# Side-chain replacements in a nanobody against a WXG100 family protein

The target is a WXG100 family type VII secretion target from Campylobacterales.

Target sequence: MAMVHNNPDSMERFANDLRRFIDEIQNALNSLNGAYVALGEDWQDNKRVEFDENMIGISHSISRFSNYADESIHYILRKATELRQYQGS

Starting nanobody (VHH), numbered sequentially along the chain: EVQLVESGGGLVQPGGSLTLSCAASGSTSSIYAMAWYRQAPGKKRELVAEITSGGSTEYMDSVKGRFTISRDNAKNSVYLQMNSLRAEDTAVYYCAAFVPINPLGFTEHWGQGTLVTVSS

Backbone model:
Amino acid sequence: MAMVHNNPDSMERFANDLRRFIDEIQNALNSLNGAYVALGEDWQDNKRVEFDENMIGISHSISRFSNYADESIHYILRKATELRQYQGS
Amino acid sequence: EVQLVESGGGLVQPGGSLTLSCAASGSTSSIYAMAWYRQAPGKKRELVAEITSGGSTEYMDSVKGRFTISRDNAKNSVYLQMNSLRAEDTAVYYCAAFVPINPLGFTEHWGQGTLVTVSS
Repeated sequence: MAMVHNNPDSMERFANDLRRFIDEIQNALNSLNGAYVALGEDWQDNKRVEFDENMIGISHSISRFSNYADESIHYILRKATELRQYQGS
Repeated sequence: EVQLVESGGGLVQPGGSLTLSCAASGSTSSIYAMAWYRQAPGKKRELVAEITSGGSTEYMDSVKGRFTISRDNAKNSVYLQMNSLRAEDTAVYYCAAFVPINPLGFTEHWGQGTLVTVSS
């Protein structure tokens, strides 16, 4: 039987890395959206329509992942706090 | 603006069935996806099922095979058929609509919720 070893410091570090990753994705998406809005009417054909549909789908998927990641971050941080309290008592 | 009205909640015995309905009105042509969420007391709201304008569906694992989401584009309505109901399905069920602001952003529109109670 494998021993389960939970390290609160490593868990907290990962949660912080995950938060940073989500922030970076959201910032990149916002920057791309700004460039896309600025493109405006300079590109108008059937490929633009196809591109819009795919980008809407990706933005929706990123929204779903961001929600899951936020839940995971909160869980990991709560668990790290509980482990420190248990280990420090 | 999009408005959502849920209906169909109620009290049902374990093993029973209910159909939830969500009617959308207003700027409905801009809706990318409609979803059902649920929230039990003391728990986080969780995604139950979702259907995109293209007809793709997703379900949370615990409801697969028991719940079916469907869409009637002519009525701008989404339905959740819930079969084989269990006590853990007891929750307030919310309809949500995901509307692009621009290709890379969304707003969410929410209904008021409809209560489903599964109890013997």

Every structure here, and every gain, loss or lack of change, is computed rather than measured.

## Round 1: L104T

Replacing Leu104 in the binder's CDR3 loop with threonine is predicted to impair binding. The starting design remains the reference, the best design so far, on which each new replacement is made.

Leucine lies against target Leu29, Leu32, Asn33 and Met55, and its backbone hydrogen-bonds to target Ser59. The threonine variant cannot be placed reliably, so its contacts are unknown. A short, polar side chain probably covers this largely hydrophobic patch poorly.

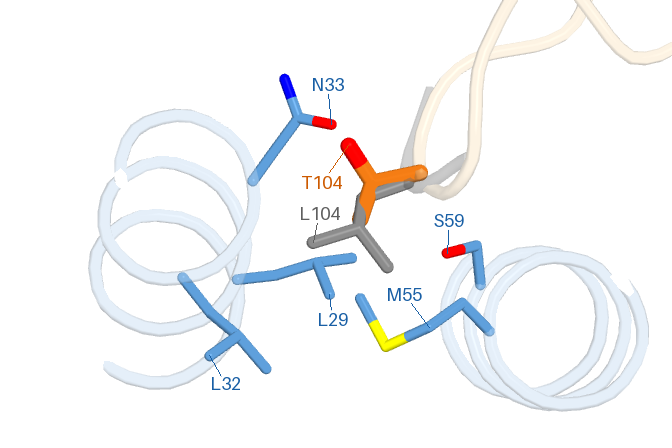
L104T beside target Leu29, Leu32, Asn33, Met55 and Ser59, with the old side chain in gray, the new one in orange and target residues in blue. These views use one predicted model apiece and draw its polar contacts as dashes; some don't hold up in repeat predictions, and the text doesn't count them.

## Round 2: G105Q

Glutamine in place of CDR3 Gly105 ranks better, and this variant becomes the reference.

Glycine only grazes target Ser59, whereas glutamine reaches target Asn33 and forms a hydrogen bond. The surrounding loop adjusts too: binder Asn102 and Leu104 now meet target Tyr36, binder Pro103 trades its backbone hydrogen bond with target Ile56 for packing, and Leu104 loses its backbone bond to Ser59. The benefit could come from the added side chain, the resettled loop or both.

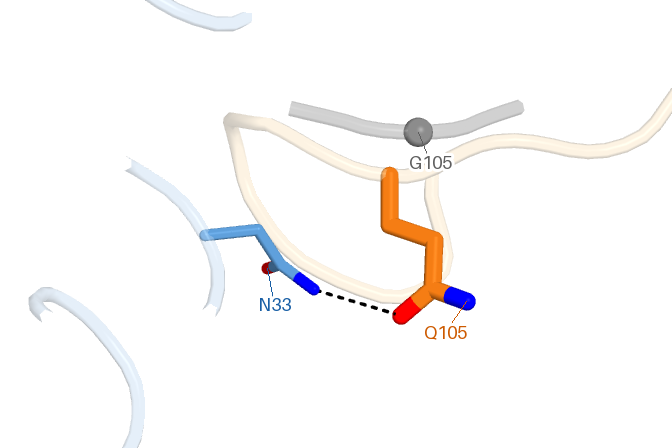
G105Q shown with target Asn33.

## Round 3: L104F

With phenylalanine at CDR3 position 104, the design outperforms the reference in silico, and the replacement is carried forward.

The ring touches the same target residues as leucine does: Leu32, Asn33, Tyr36 and Met55. Binder Asn102 meanwhile loses contact with Tyr36. No new partner explains the gain, but a larger nonpolar side chain may fill the same space more completely, which would also fit the poor showing of threonine.

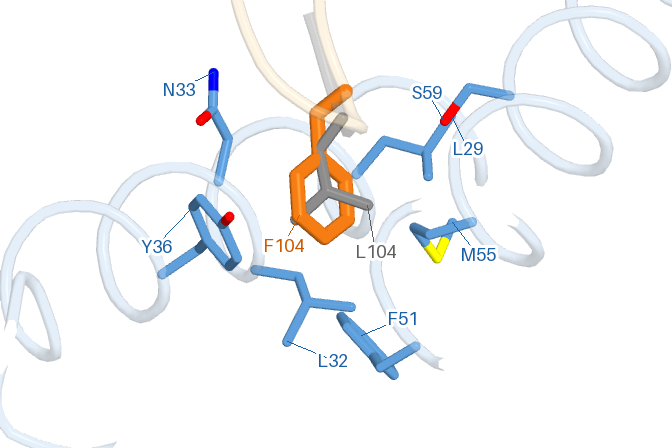
L104F among target Leu29, Leu32, Asn33, Tyr36, Phe51, Met55 and Ser59.

## Round 4: N102W

Changing CDR3 Asn102 to tryptophan ranks far worse, so the reference keeps asparagine.

The hydrogen bond to target Asn33 gives way to packing against target Tyr36 and Val37. Next door, binder Pro103 picks up Asn33 but loses target Asp52, Met55 and its backbone bond to Ser59. A new salt bridge from binder Glu58 to target Arg64 does not make up the difference. The bulky indole seems to gain its contacts by displacing the loop.

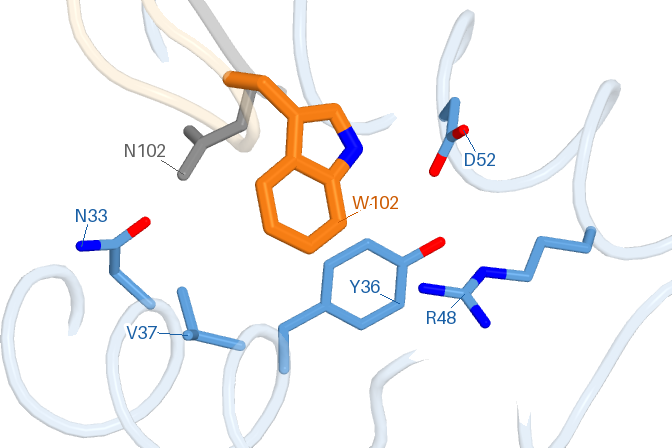
N102W with target Asn33, Tyr36, Val37, Arg48 and Asp52.

## Round 5: Y32F

Swapping Tyr32 in CDR1 for phenylalanine leaves predicted binding about the same, and the reference is unchanged.

Both rings rest on target Ile56, Gly57 and His60. Because these side chains differ only by a hydroxyl, the comparison suggests that the ring does the useful work and the hydroxyl adds little.

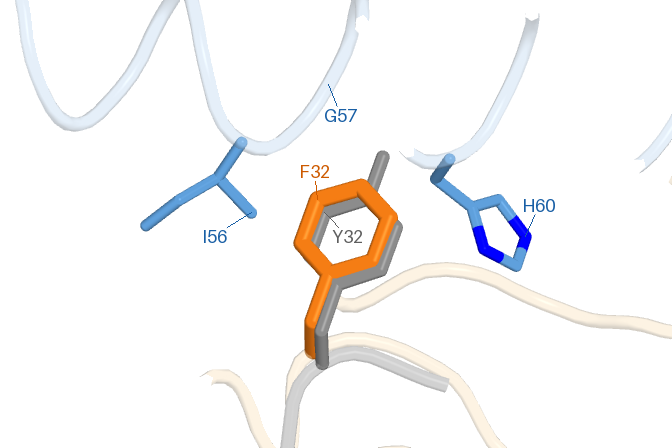
Y32F next to target Ile56, Gly57 and His60.

## Round 6: A33E

A variant with glutamate in place of CDR1 Ala33 is predicted to bind more weakly and is set aside.

Alanine hardly reaches target His60. Glutamate presses against it, hydrogen-bonds to it and forms a salt bridge with target Arg64, but binder Glu50 loses its own hydrogen bond to His60. The two carboxylates may compete for the same partners and repel each other. A new contact always has to be weighed against what it displaces.

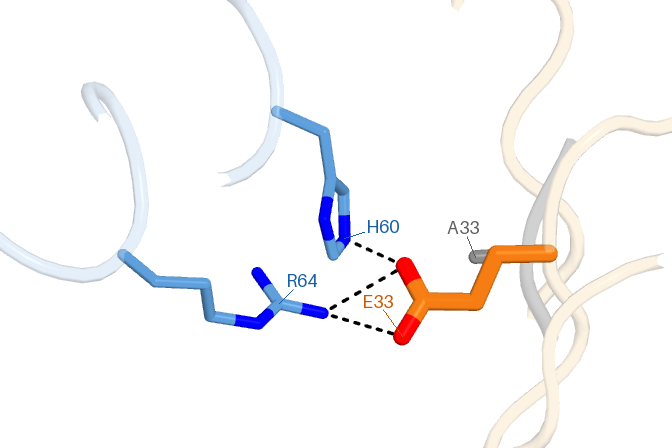
A33E with target His60 and Arg64.

## Round 7: E50L

Leucine at the binder's Glu50, in CDR2, underperforms in silico, so glutamate stays.

Glutamate offers a hydrogen bond to target His60 and a salt bridge to target Arg64. Leucine can make neither and simply leans on His60. Binder Glu58 takes up a salt bridge with Arg64, apparently an inadequate substitute. This polar, basic part of the target seems to favor a negative charge at position 50.

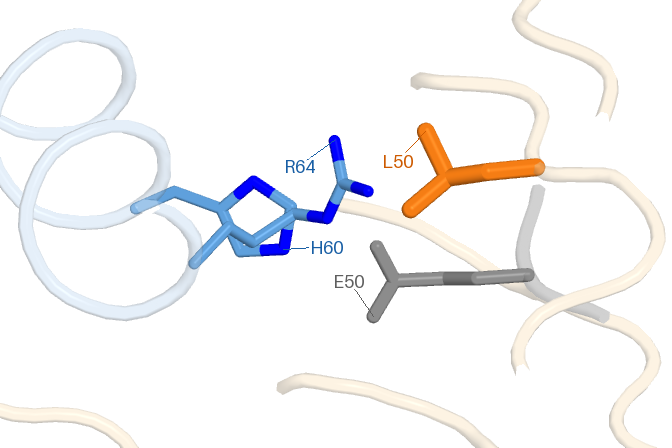
E50L beside target His60 and Arg64.

## Round 8: E50Y

Tyrosine at the same CDR2 position also ranks worse than the reference and is not kept.

Unlike leucine, it preserves a hydrogen bond to target His60, and its ring contacts both His60 and Arg64. The salt bridge from position 50 is still missing, with binder Glu58 again pairing with Arg64 instead. Together, these replacements suggest that hydrogen bonding and packing cannot stand in for a well-placed charge here.

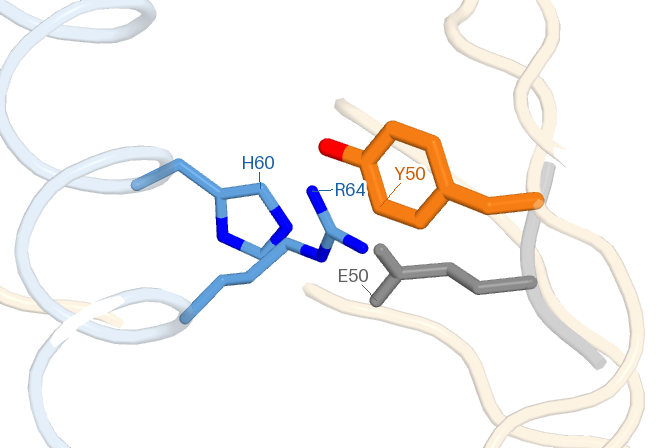
E50Y beside target His60 and Arg64.

## Round 9: N102Q

Lengthening CDR3 Asn102 to glutamine is predicted to impair binding, and the reference stands.

The amide is retained, but the hydrogen bond to target Asn33 disappears, leaving only glancing contact with Asn33, Tyr36 and Val37. Binder Phe106 also loses target Ile56 and His60 while gaining Ser63. Binder Ala33 gains contact with His60 and binder Glu108 forms a salt bridge with target Arg64, without rescuing the variant. As with tryptophan, extra size at 102 appears to disturb the loop.

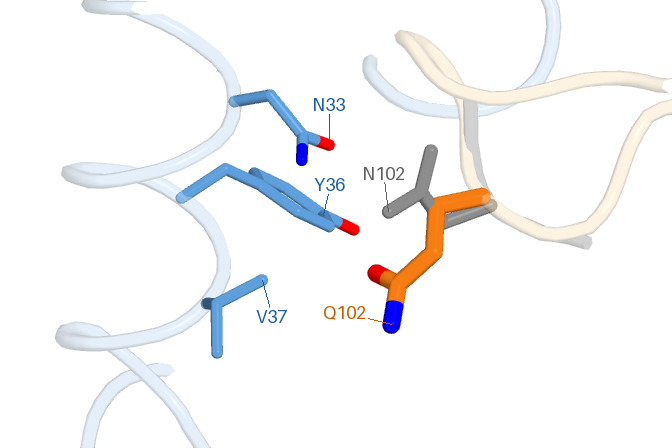
N102Q near target Asn33, Tyr36 and Val37.

## Round 10: P100N

The design with asparagine instead of CDR3 Pro100 underperforms in silico, so proline is retained.

Either residue touches target Ile56. The difference appears at binder Phe106, which gains target Ser63 but parts from Ile56, Ser59 and His60. Proline restricts backbone rotation, so it plausibly holds the loop in a shape that presents Phe106 to the target.

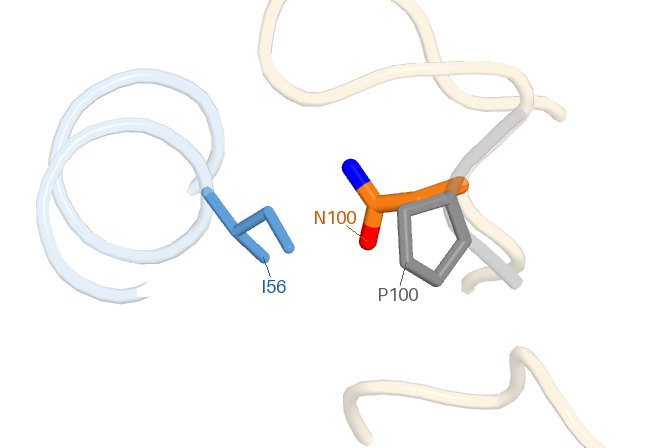
P100N with target Ile56.

## Round 11: F106N

Asparagine in place of CDR3 Phe106 ranks worse, leaving the reference as it is.

The phenyl ring spans Ile56, Ser59 and His60 along a target helix, while asparagine merely brushes His60. Losing that broad contact surface is the likely cost. It also supports the idea that displacing Phe106 contributes to the results for N102Q and P100N.

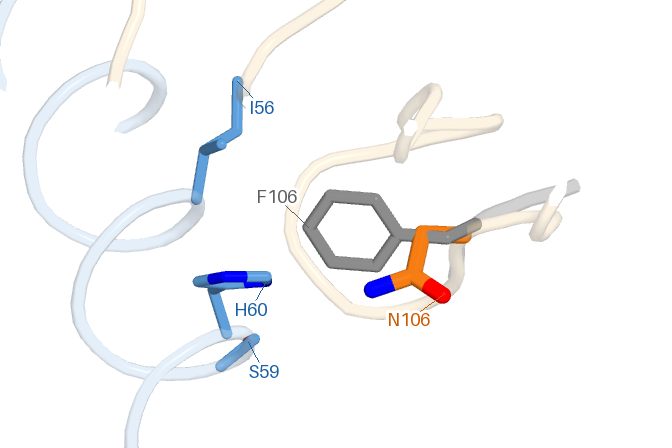
F106N alongside target Ile56, Ser59 and His60.

## Round 12: S53K

Exchanging Ser53 in CDR2 for lysine makes no appreciable difference to the ranking, and the reference keeps serine.

Neither side chain has a lasting contact with the target. The added length and positive charge presumably remain in solvent, where they have little influence on the interface.

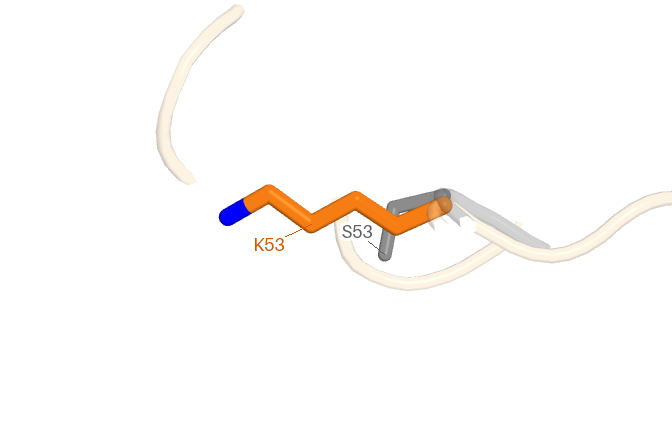
S53K, with no target residue close enough to be drawn.

## Round 13: Q105L

Leucine at CDR3 position 105 performs about as well as glutamine in silico, so Gln105 stays.

In the current reference, glutamine rests against target Asn33 without the hydrogen bond seen in round 2. Leucine makes only marginal contact there, while binder Phe104 gains target Leu29. The amide therefore seems dispensable, and the earlier gain may owe more to replacing a flexible glycine than to a particular bond.

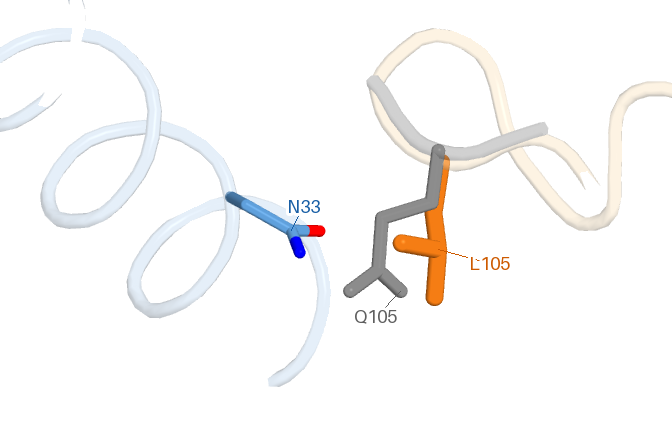
Q105L near target Asn33.

## Round 14: P103L

With leucine replacing CDR3 Pro103, the nanobody is predicted to bind more tightly and becomes the new reference.

Leucine keeps proline's contacts with target Tyr36, Asp52 and Met55 and the backbone bond to Ser59, and extends to target Phe51 and Ile56. Fuller coverage of this hydrophobic surface is a reasonable explanation. Salt bridges also appear from binder Arg45 to target Glu71 and from binder Glu58 to target Arg64, and these may contribute. Binder Asn102 now touches target Asn33 without a hydrogen bond, hinting that its compact size matters more than that bond.

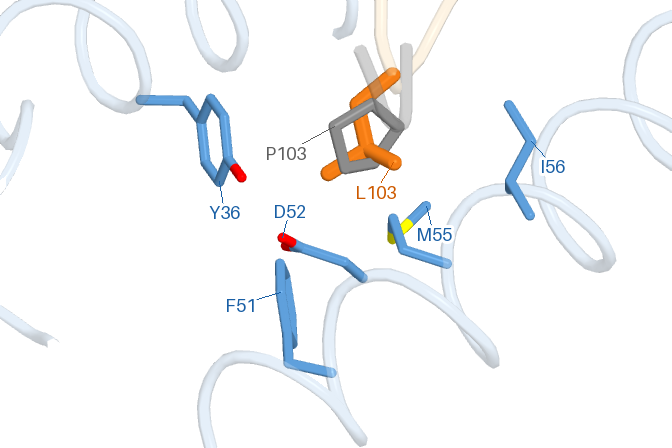
P103L among target Tyr36, Phe51, Asp52, Met55 and Ile56.

## Round 15: F106Q

Putting glutamine at CDR3 position 106 is predicted to impair binding, and phenylalanine is kept.

In this reference the ring covers target Ile56, Ser59, His60 and Ser63. Glutamine holds only His60, although it adds a hydrogen bond there. Binder Tyr32 gains target Gly57, but binder Arg45, Phe98 and Pro100 lose their links to target Glu71, Arg64 and Ile56, respectively. As with asparagine, a polar amide seems a poor exchange for a wide nonpolar face.

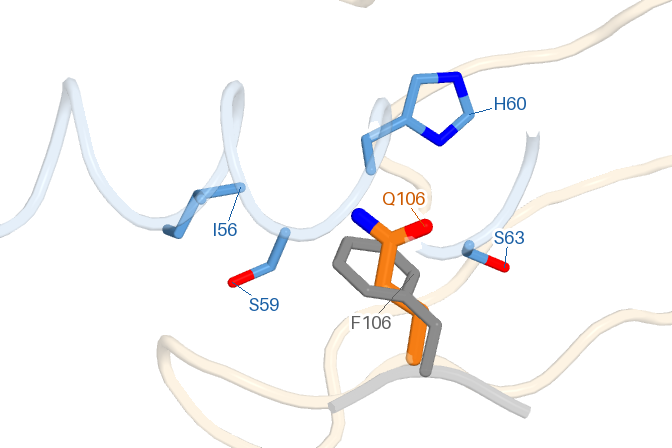
F106Q alongside target Ile56, Ser59, His60 and Ser63.

## Round 16: Y32Q

Glutamine in place of CDR1 Tyr32 ranks far worse and is not carried forward.

Tyrosine sits against target Ile56 and His60, whereas the variant yields no trustworthy model of the complex from which to read contacts. Since phenylalanine is tolerated here, loss of the aromatic ring is the likeliest cause.

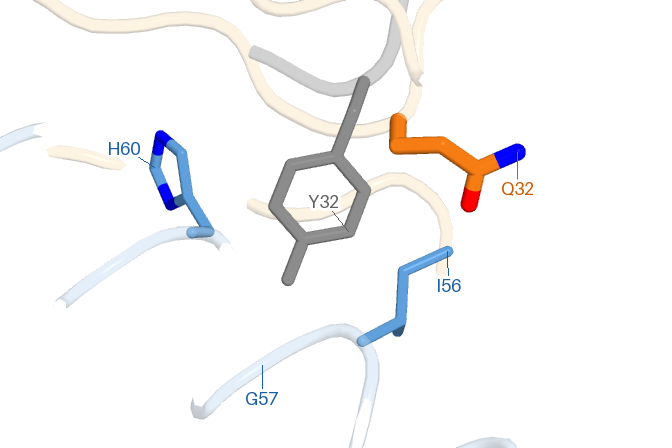
Y32Q with target Ile56, Gly57 and His60.

## Round 17: E50W

Tryptophan at CDR2 position 50 underperforms in silico by a wide margin, so the reference retains Glu50.

Glutamate contacts and hydrogen-bonds to target His60 and pairs with target Arg64. How the tryptophan variant would sit on the target is uncertain. Like leucine and tyrosine it removes the charge, and its greater bulk may account for the steeper drop.

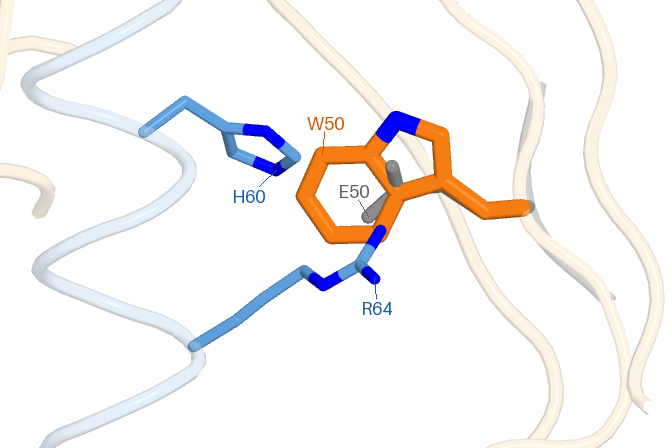
E50W laid onto the earlier design's pose, with target His60 and Arg64.

## The final design: P103L+L104F+G105Q

The best design overall is the reference from round 14. It carries P103L+L104F+G105Q and ranks far better than the start, and its interface is predicted with moderate confidence.

Final sequence: EVQLVESGGGLVQPGGSLTLSCAASGSTSSIYAMAWYRQAPGKKRELVAEITSGGSTEYMDSVKGRFTISRDNAKNSVYLQMNSLRAEDTAVYYCAAFVPINLFQFTEHWGQGTLVTVSS

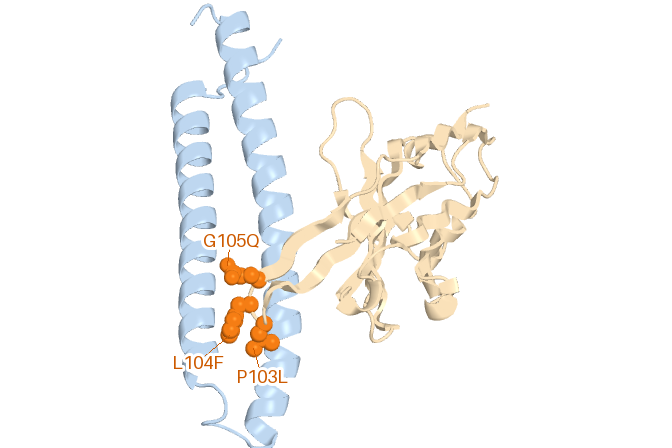
The whole final complex, with the target in pale blue, the binder in pale orange and the side chains that differ from the start as orange spheres.

## What this target wants from a binder

The predictions favor large hydrophobic side chains in CDR3, with binder Leu103 and Phe104 covering the helical surface around target Leu29, Leu32, Tyr36, Phe51, Met55 and Ile56. The loop around them fares best with proline at 100, compact asparagine at 102, and glutamine or leucine rather than glycine at 105.

They also favor aromatic rings at binder positions 32 and 106, against target Ile56 and His60, and glutamate at 50, facing target His60 and Arg64. Binder Lys44, Arg45, Glu58, Phe98 and Glu108 make further modelled contacts, but no replacement tests their importance.

The changes to avoid, by these predictions, are nonaromatic polar residues at binder positions 32, 104 and 106, larger side chains at 102, uncharged ones at 50, and a competing acid at 33. Added contacts tend to be favored when they extend the hydrophobic patch while keeping the loop seated and the Glu50 salt bridge intact.